# Mutations in a minibinder against ribonuclease H

The target is ribonuclease H from Cyanophyceae.

Target sequence: MTKIQSSDLSPNPTKITTIYTDGACSGNPGAGGWGVVINFSDGSRRELRGRKAFTTNNQMELEGAIAGLRFWQELDPDQSVKLFTDSKYVIDGITKWIKGWKQNNWRTASKQPVKNQELWQILDQLNSAKVSWHWVQGHSGDQDNERCDAIARDQISRL

Starting minibinder: QLSQDERIRRYAAWVERQRRLAEQGRKPEASFRNSPEYVPPNGKPAEPPRVPLSAAFWLGLEVDDVRAARQ

A model of the two together, with the target as the first chain:
């Protein structure tokens, strides 16, 4: 059991305010990575990162969002959070398409299985009314989006 | 209440254990909030729903537990 020291305590712990996520893939499919930036109410930040040797760009976009929301769920789920991504796939899926997928047993209108169903189901379970979803234009100077992209590319280089 | 730095450090330690379990071919734990690393802020908070993540997810994941200011 981990010992608690007085320096580990705070009367008013800071809260998560924003999450930025981005995924990248060298080839599609190919070596992939993702990056997450978590900003806190006191101006501090933390980063998450991950990689996978054989994956797709859309899977990395989903895994980044999953990792960010899992961090939030485990640490600060009662605080509203804004999630930013440059992935229209993630934004449109979680805010628009997922209702229809759940109603149609995870099949498309053409009766084909929805791609990445398992990742979508995970993201859906992490999502809640406390999460607001925001699209950002990639490569447009947004510092946190660009940092997530840099993290993702660095993760690919480590494969 | 634990500071956010200490909460994050504890989460990072739990994540590292998930990665080590995955490397050993063992099943990852389902929840940080049910682990020894977790200290509830007000006694018994509601357990969050378990969201199972694969061993492959944990193998590739790192948490930066060092505080950083935005540049």
């Amino acid at each position: 059991m981990t010992k608690i020291q007085s320096s580990d305590l705070s009367p008013n712990p800071t809260k998560i305010t924003t999450i930025y996520t981005d995924g990248a893939c060298s080839g599609n499919p190919g070596a992939g990575g993702w990056g997450v930036v978590i900003n806190f109410s006191d101006g501090s930040r933390r980063e998450l990162r991950g990689r996978k040797a054989f994956t797709t760009n859309n899977q990395m976009e989903l895994e980044g969002a999953i990792a960010g929301l899992r961090f939030w769920q485990e640490l600060d789920p009662d605080q509203s959070v804004k999630l930013f991504t440059d992935s229209k796939y993630v934004i449109d899926g979680i805010t628009k398409w997922i209702k229809g997928w759940k109603q149609n047993n995870w099949r498309t209108a053409s009766k084909q299985p929805v791609k990445n169903q398992e990742l979508w189901q995970i993201l859906d379970q992490l999502n809640s009314a406390k999460v607001s979803w925001h699209w950002v234009q990639g490569h447009s100077g947004d510092q946190d989006n660009e940092r997530c992209d840099a993290i993702a590319r660095d993760q690919i280089s480590r494969l | 209440q634990l500071s956010q730095d200490e909460r994050i450090r504890r989460y990072a330690a739990w994540v590292e254990r998930q990665r080590r379990l995955a490397e050993q071919g063992r099943k990852p734990e389902a929840s940080f909030r049910n682990s020894p690393e977790y200290v509830p802020p007000n006694g018994k908070p509601a357990e969050p729903p378990r969201v199972p993540l694969s061993a492959a997810f944990w193998l590739g994941l790192e948490v930066d537990d060092v505080r950083a200011a935005r540049q």

Every structure and outcome here is a model's prediction, and none has been measured.

## 1. Q1G

Between the Q1G mutant and the reference (the best design so far, here the starting one), the better predicted binder is the reference. Glycine at the binder's N-terminus keeps the backbone hydrogen bond to target S10 but cannot lie against P13 as glutamine does, which may be the cost.

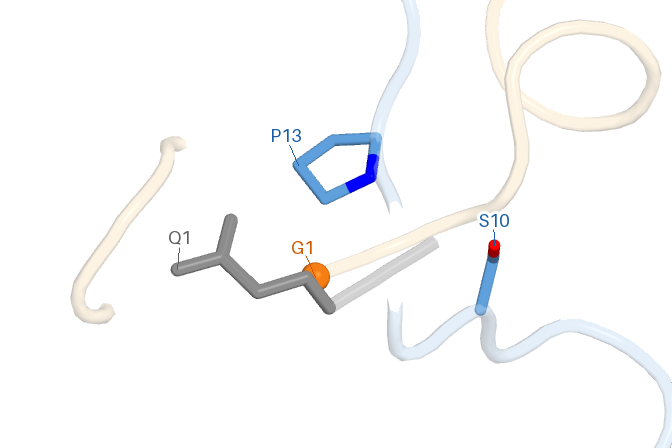
Q1G beside target S10 and P13, with the old side chain gray, the new one orange and target residues blue. In every panel, a dashed line is a polar contact in that particular model; the text follows the consensus of the predictions, so the two can differ.

## 2. E6R

E6R probably impairs binding. In the binder's first helix, E6 rests against target D8 despite their shared negative charge. Arginine might seem a natural partner for D8, but it settles on no target residue, so the charge reversal gives up a contact without forming a salt bridge there.

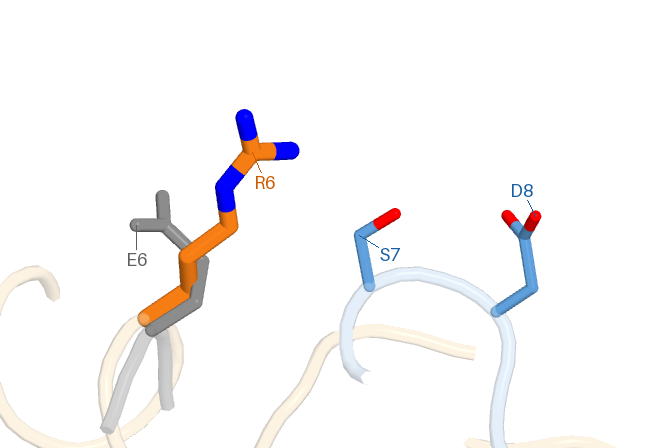
E6R with target S7 and D8.

## 3. L2G

The L2G mutant's affinity is estimated to be far lower than that of the reference. The binder's L2 makes a hydrophobic contact with target I4. Glycine removes it, and the neighboring Q1 also leaves target P13, suggesting that the leucine steadies the N-terminal loop.

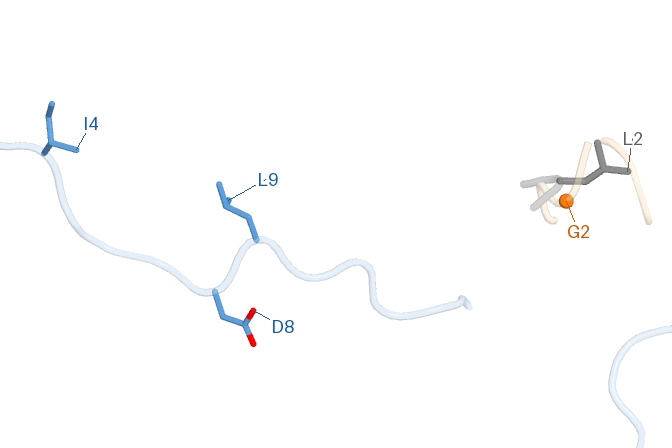
L2G with target I4, D8 and L9.

## 4. E6G

With E6G, predicted binding is down against the reference. As with arginine, the contact with target D8 disappears. In this design, touching D8 may be worth more than relieving the charge repulsion.

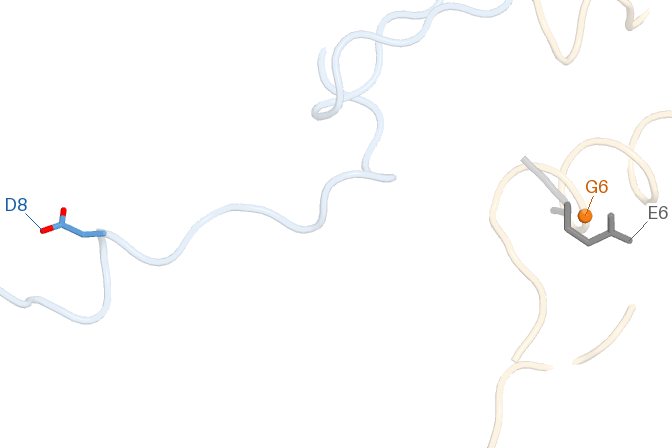
E6G with target D8.

## 5. L61A

Of the reference and the L61A mutant, the better predicted binder is the mutant, which becomes the reference. Alanine in the binder's strand still touches target W34, so a small side chain seems sufficient. Binder E62 gains a salt bridge to target R49, and binder R33 trades a backbone hydrogen bond to target E74 for a salt bridge. The smaller residue may let the strand sit more comfortably.

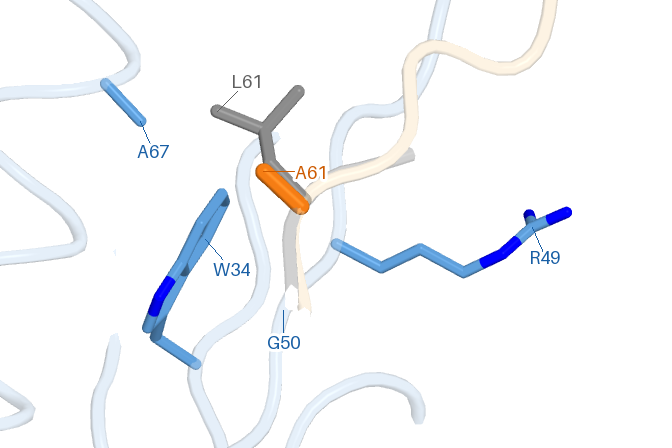
L61A with target W34, R49, G50 and A67.

## 6. I8R

I8R probably impairs binding severely. From the first helix, I8 nestles against target F40, R46 and F71. With arginine, the model finds no reliable placement for the binder. A positive charge is plausibly unwelcome between aromatic rings and beside another arginine.

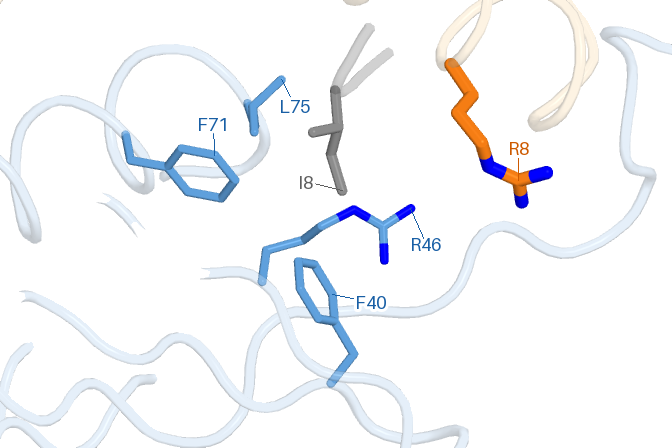
I8R laid onto the earlier design's pose, with target F40, R46, F71 and L75.

## 7. E6G and A69P

The affinity of the E6G and A69P mutant is estimated to be higher than that of the reference, and both mutations are carried forward. G6 again loses target D8, while P69, in the C-terminal loop, grazes target G43 and R45, where alanine had no lasting contact. Binder W14 gains contact with target R70, and binder V39 leaves target I4.

Proline may stiffen the loop usefully. However, it is not tested alone, and E6G's earlier loss predates L61A, so the gain belongs to the pair.

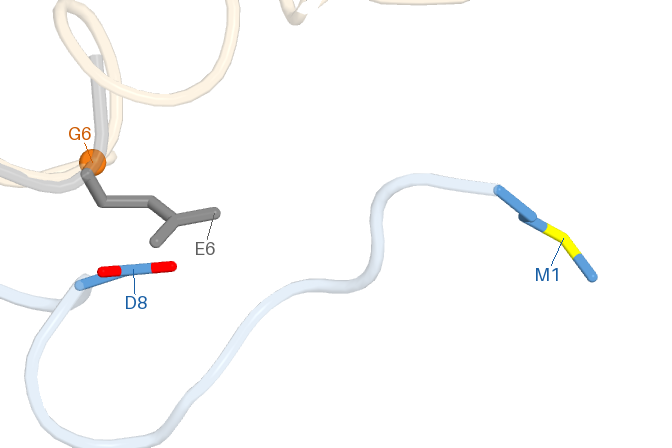
E6G with target M1 and D8.

## 8. P49R

P49R leaves predicted binding below that of the reference. The binder's loop proline only brushes target Q73 and E74, whereas arginine lies along Q73 and hydrogen-bonds to it. Elsewhere, binder R67 loses its salt bridge to target D42, and binder A68 its backbone pairing with target R45. These losses may outweigh the local gain.

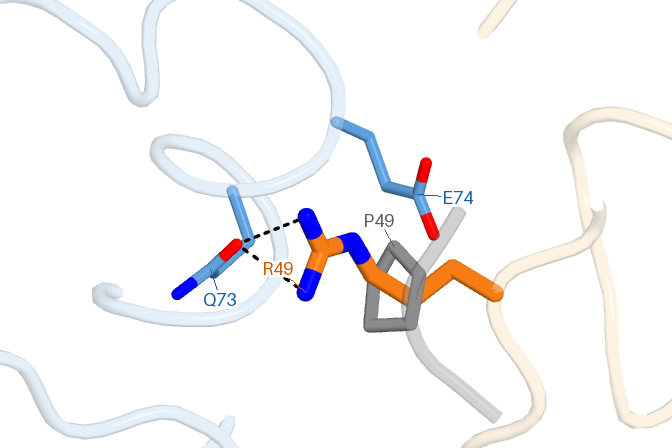
P49R with target Q73 and E74.

## 9. R7K

Between the R7K mutant and the reference, the model favors the reference. R7, in the first helix, lies against target L75 and hydrogen-bonds to its backbone. Lysine keeps the charge but loses that bond and hardly reaches L75. The site seems to need arginine's longer reach and guanidinium group.

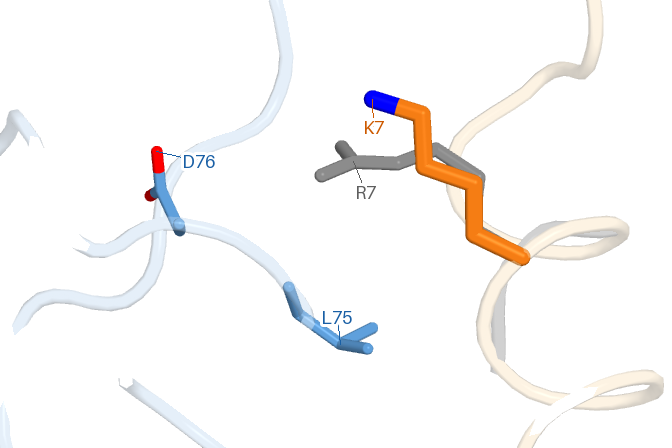
R7K with target L75 and D76.

## 10. W14I and E62Q

Together, W14I and E62Q probably impair binding severely. In the reference, the first helix's W14 rests on target R70, while the strand's E62 pairs with target R49 through both backbone and salt bridge. The mutant has no dependable bound arrangement. Removing either the aromatic face or the negative charge could spoil an interaction with arginine, and the effects cannot be separated.

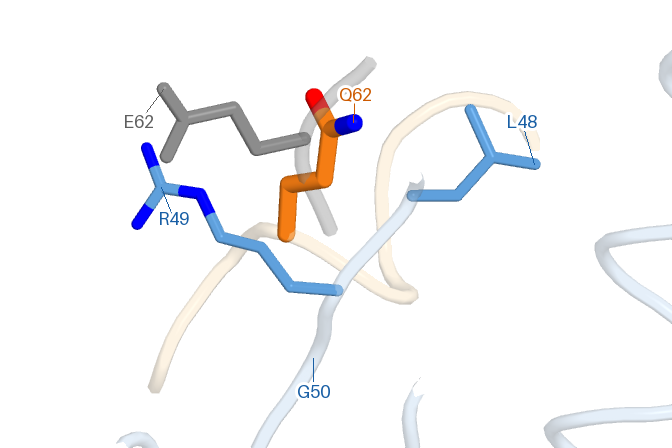
E62Q with target L48, R49 and G50.

## 11. I8M and R70E

The affinity of the I8M and R70E mutant is estimated to be far below that of the reference, and its position on the target is uncertain. Methionine replaces the branched I8 against target F40, R46 and F71. Binder R70, near the C-terminus, had bonded to target N39 and G43 and formed a salt bridge with D144, which glutamate would be expected to repel. Either mutation could be responsible.

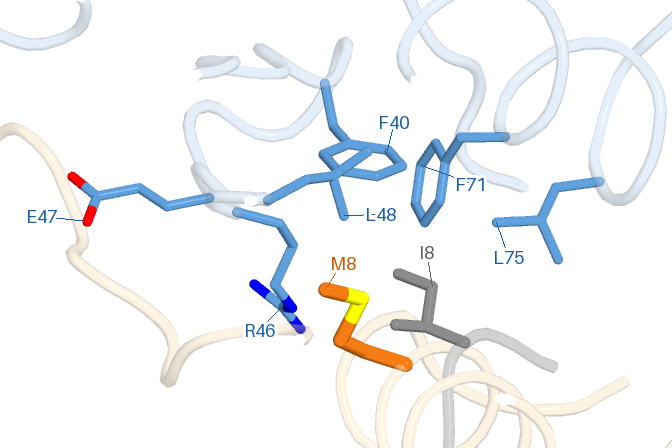
I8M with target F40, R46, E47, L48, F71 and L75.

## 12. V66T

With V66T, predicted binding is up, and the mutant becomes the reference. Valine and threonine alike only skim target R45 and R46 from the loop after the binder's strand, although binder V51 gains contact with target Q125. A polar side chain may suit this peripheral position, but the contacts offer no clear explanation.

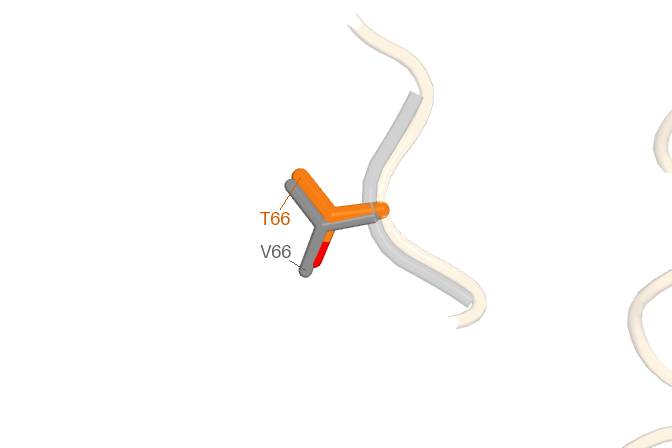
V66T, with no target residue close enough to be drawn.

## 13. D5Y

Of the D5Y mutant and the reference, the reference is expected to bind better. D5, in the first helix, forms a salt bridge with target R46. Tyrosine leans on R46 and hydrogen-bonds to target D42, while binder D65 takes up a salt bridge to R46 and binder W14 leaves target R70. The new contacts apparently do not repay those lost.

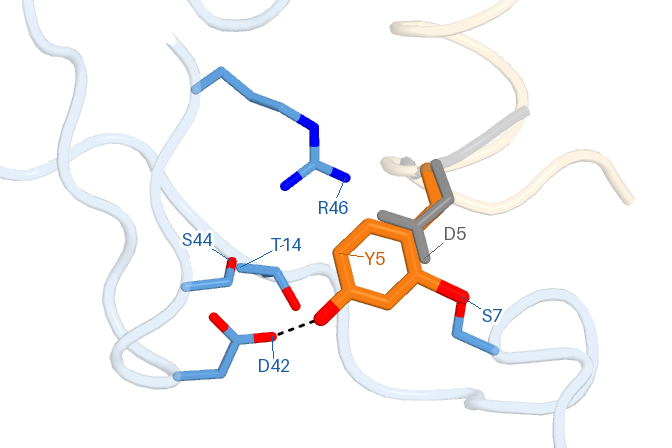
D5Y with target S7, T14, D42, S44 and R46.

## 14. R67L

R67L probably weakens binding sharply. In the C-terminal loop, R67 lies across target S44 and R46 and forms a salt bridge with D42. Leucine touches R46 and E47 but cannot make that bridge, and binder D65 and A68 lose their backbone hydrogen bonds to the target's strand. The arginine seems to hold this loop in place, despite the like charge of target R46.

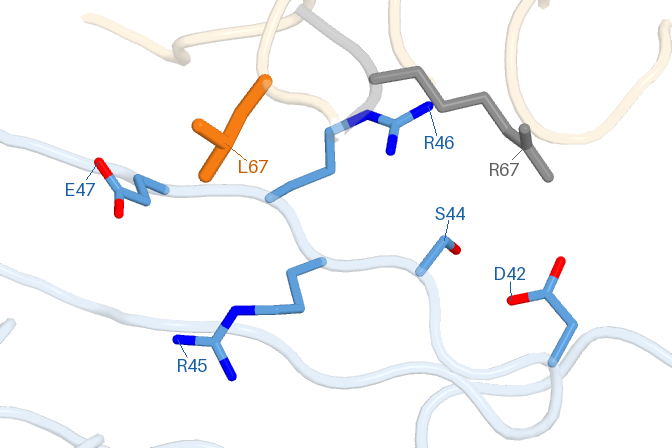
R67L with target D42, S44, R45, R46 and E47.

## 15. R67V

The R67V mutant's affinity is estimated to be lower than that of the reference. Valine also forfeits the bridge to target D42 and the pairing of binder A68 with target R45. It retains contact with target S44, and binder D65 keeps its backbone bond, which may be why it costs less than leucine.

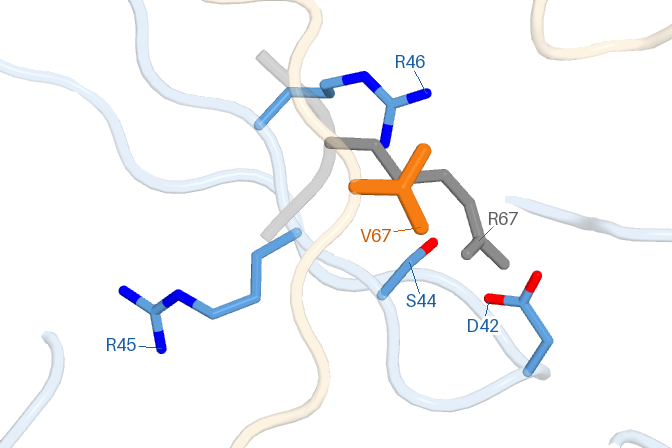
R67V with target D42, S44, R45 and R46.

## 16. V63T

V63T sends predicted binding far below that of the reference. V63 projects from the binder's strand onto target L48. Threonine still touches L48 and also reaches F71, but it puts a hydroxyl in hydrophobic surroundings, a likely penalty. Binder E62 also loses its salt bridge to target R49, and binder F57 leaves target I66.

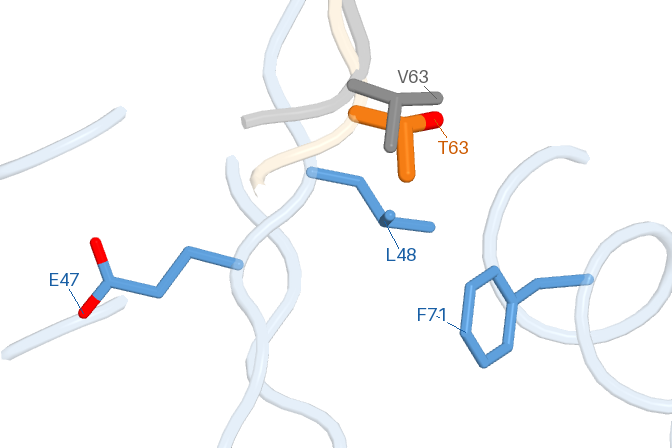
V63T with target E47, L48 and F71.

## 17. R50K

Between the R50K mutant and the reference, neither is predicted to be clearly the better binder, so R50 stays. Both side chains make only glancing contact with target Q125 from this binder loop, which fits a tolerance for either basic residue.

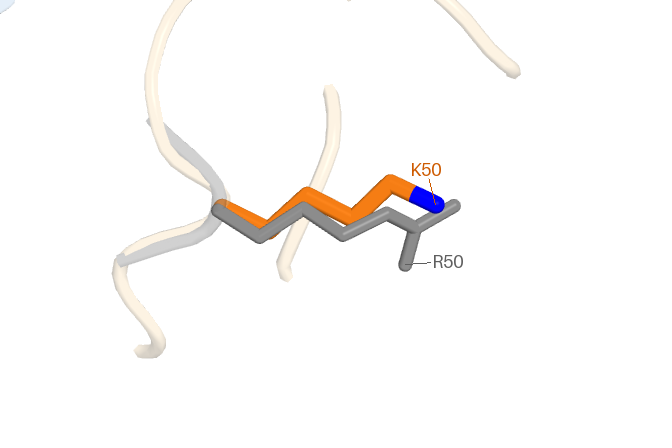
R50K, with no target residue close enough to be drawn.

## 18. Y11D and R67Q

The combination of Y11D and R67Q probably impairs binding severely, and the model cannot place the mutant with confidence. Y11, in the first helix, covers target F71 and E74, so aspartate removes an aromatic ring and would bring a negative charge near E74. Glutamine at binder position 67 cannot form the salt bridge to target D42. Both may contribute.

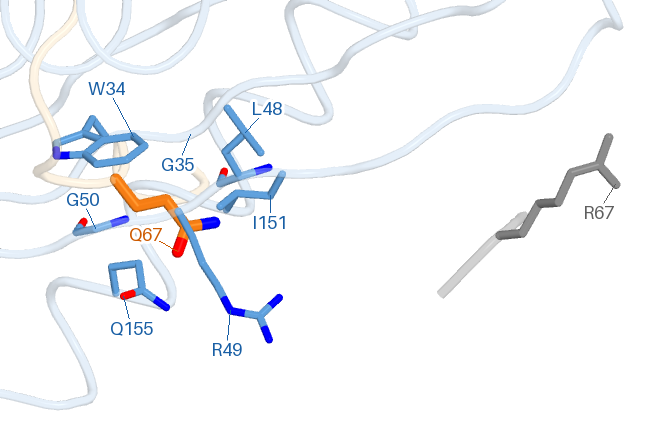
R67Q laid onto the earlier design's pose, with target W34, G35, L48, R49, G50, I151 and Q155.

## 19. P49R and A68R

The affinity of the P49R and A68R mutant is estimated to be higher than that of the reference, and both mutations are kept. Binder R49 adds hydrogen bonds to target Q73 and the backbone of Q125. Binder R68 keeps alanine's backbone pairing with target R45 and adds a salt bridge to E47, though it sits near the positive R147.

The R67 bridge to target D42, lost with P49R in mutant 8, survives here. R68 may secure that loop, but it is not tested alone and V66T is now present too, so neither arginine gets sole credit.

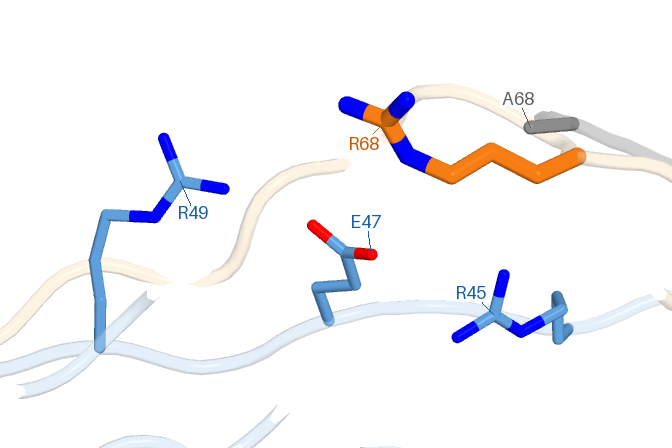
A68R with target R45, E47 and R49.

## What the predictions favor

The best design overall is mutant 19, carrying E6G, P49R, L61A, V66T, A68R and A69P. It is predicted to bind far better than the starting design, with a confidently modelled interface.

Final minibinder: QLSQDGRIRRYAAWVERQRRLAEQGRKPEASFRNSPEYVPPNGKPAEPRRVPLSAAFWLGAEVDDTRRPRQ

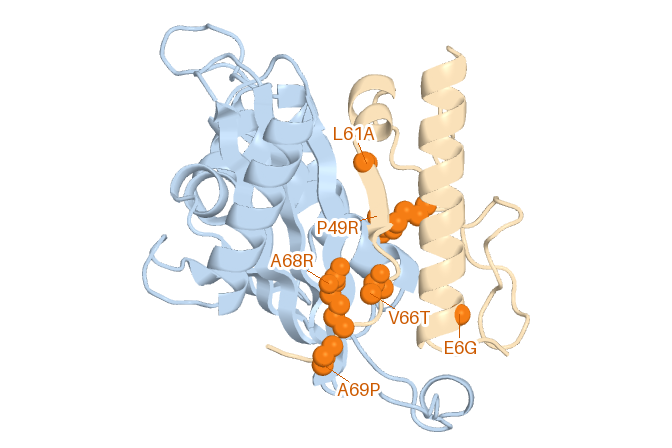
The final complex, with the target pale blue, the binder pale orange and side chains that differ from the start as orange spheres.

The predictions favor hydrophobic side chains over target F40, L48 and F71, supplied by binder I8, V63 and Y11. Alanine is enough at binder position 61, against target W34. Backbone pairing from binder positions 62, 64, 68 and 70 follows the target's strand between R49 and G43.

Around this core, the model favors complementary charges: binder D5 at target R46, R67 at D42 and, as part of the successful pair with P49R, R68 at E47. Arginine is also preferred to lysine at binder position 7, where it reaches the backbone of target L75.

The changes to avoid are arginine at binder position 8, a hydroxyl at 63, and hydrophobic replacements for D5 or R67. Removing the side chain of Q1 or L2 is costly in the starting design, although neither keeps a steady contact in the final one. E6G and P49R are each disfavored alone but accepted in combination, so the predictions support them only alongside their partner mutations.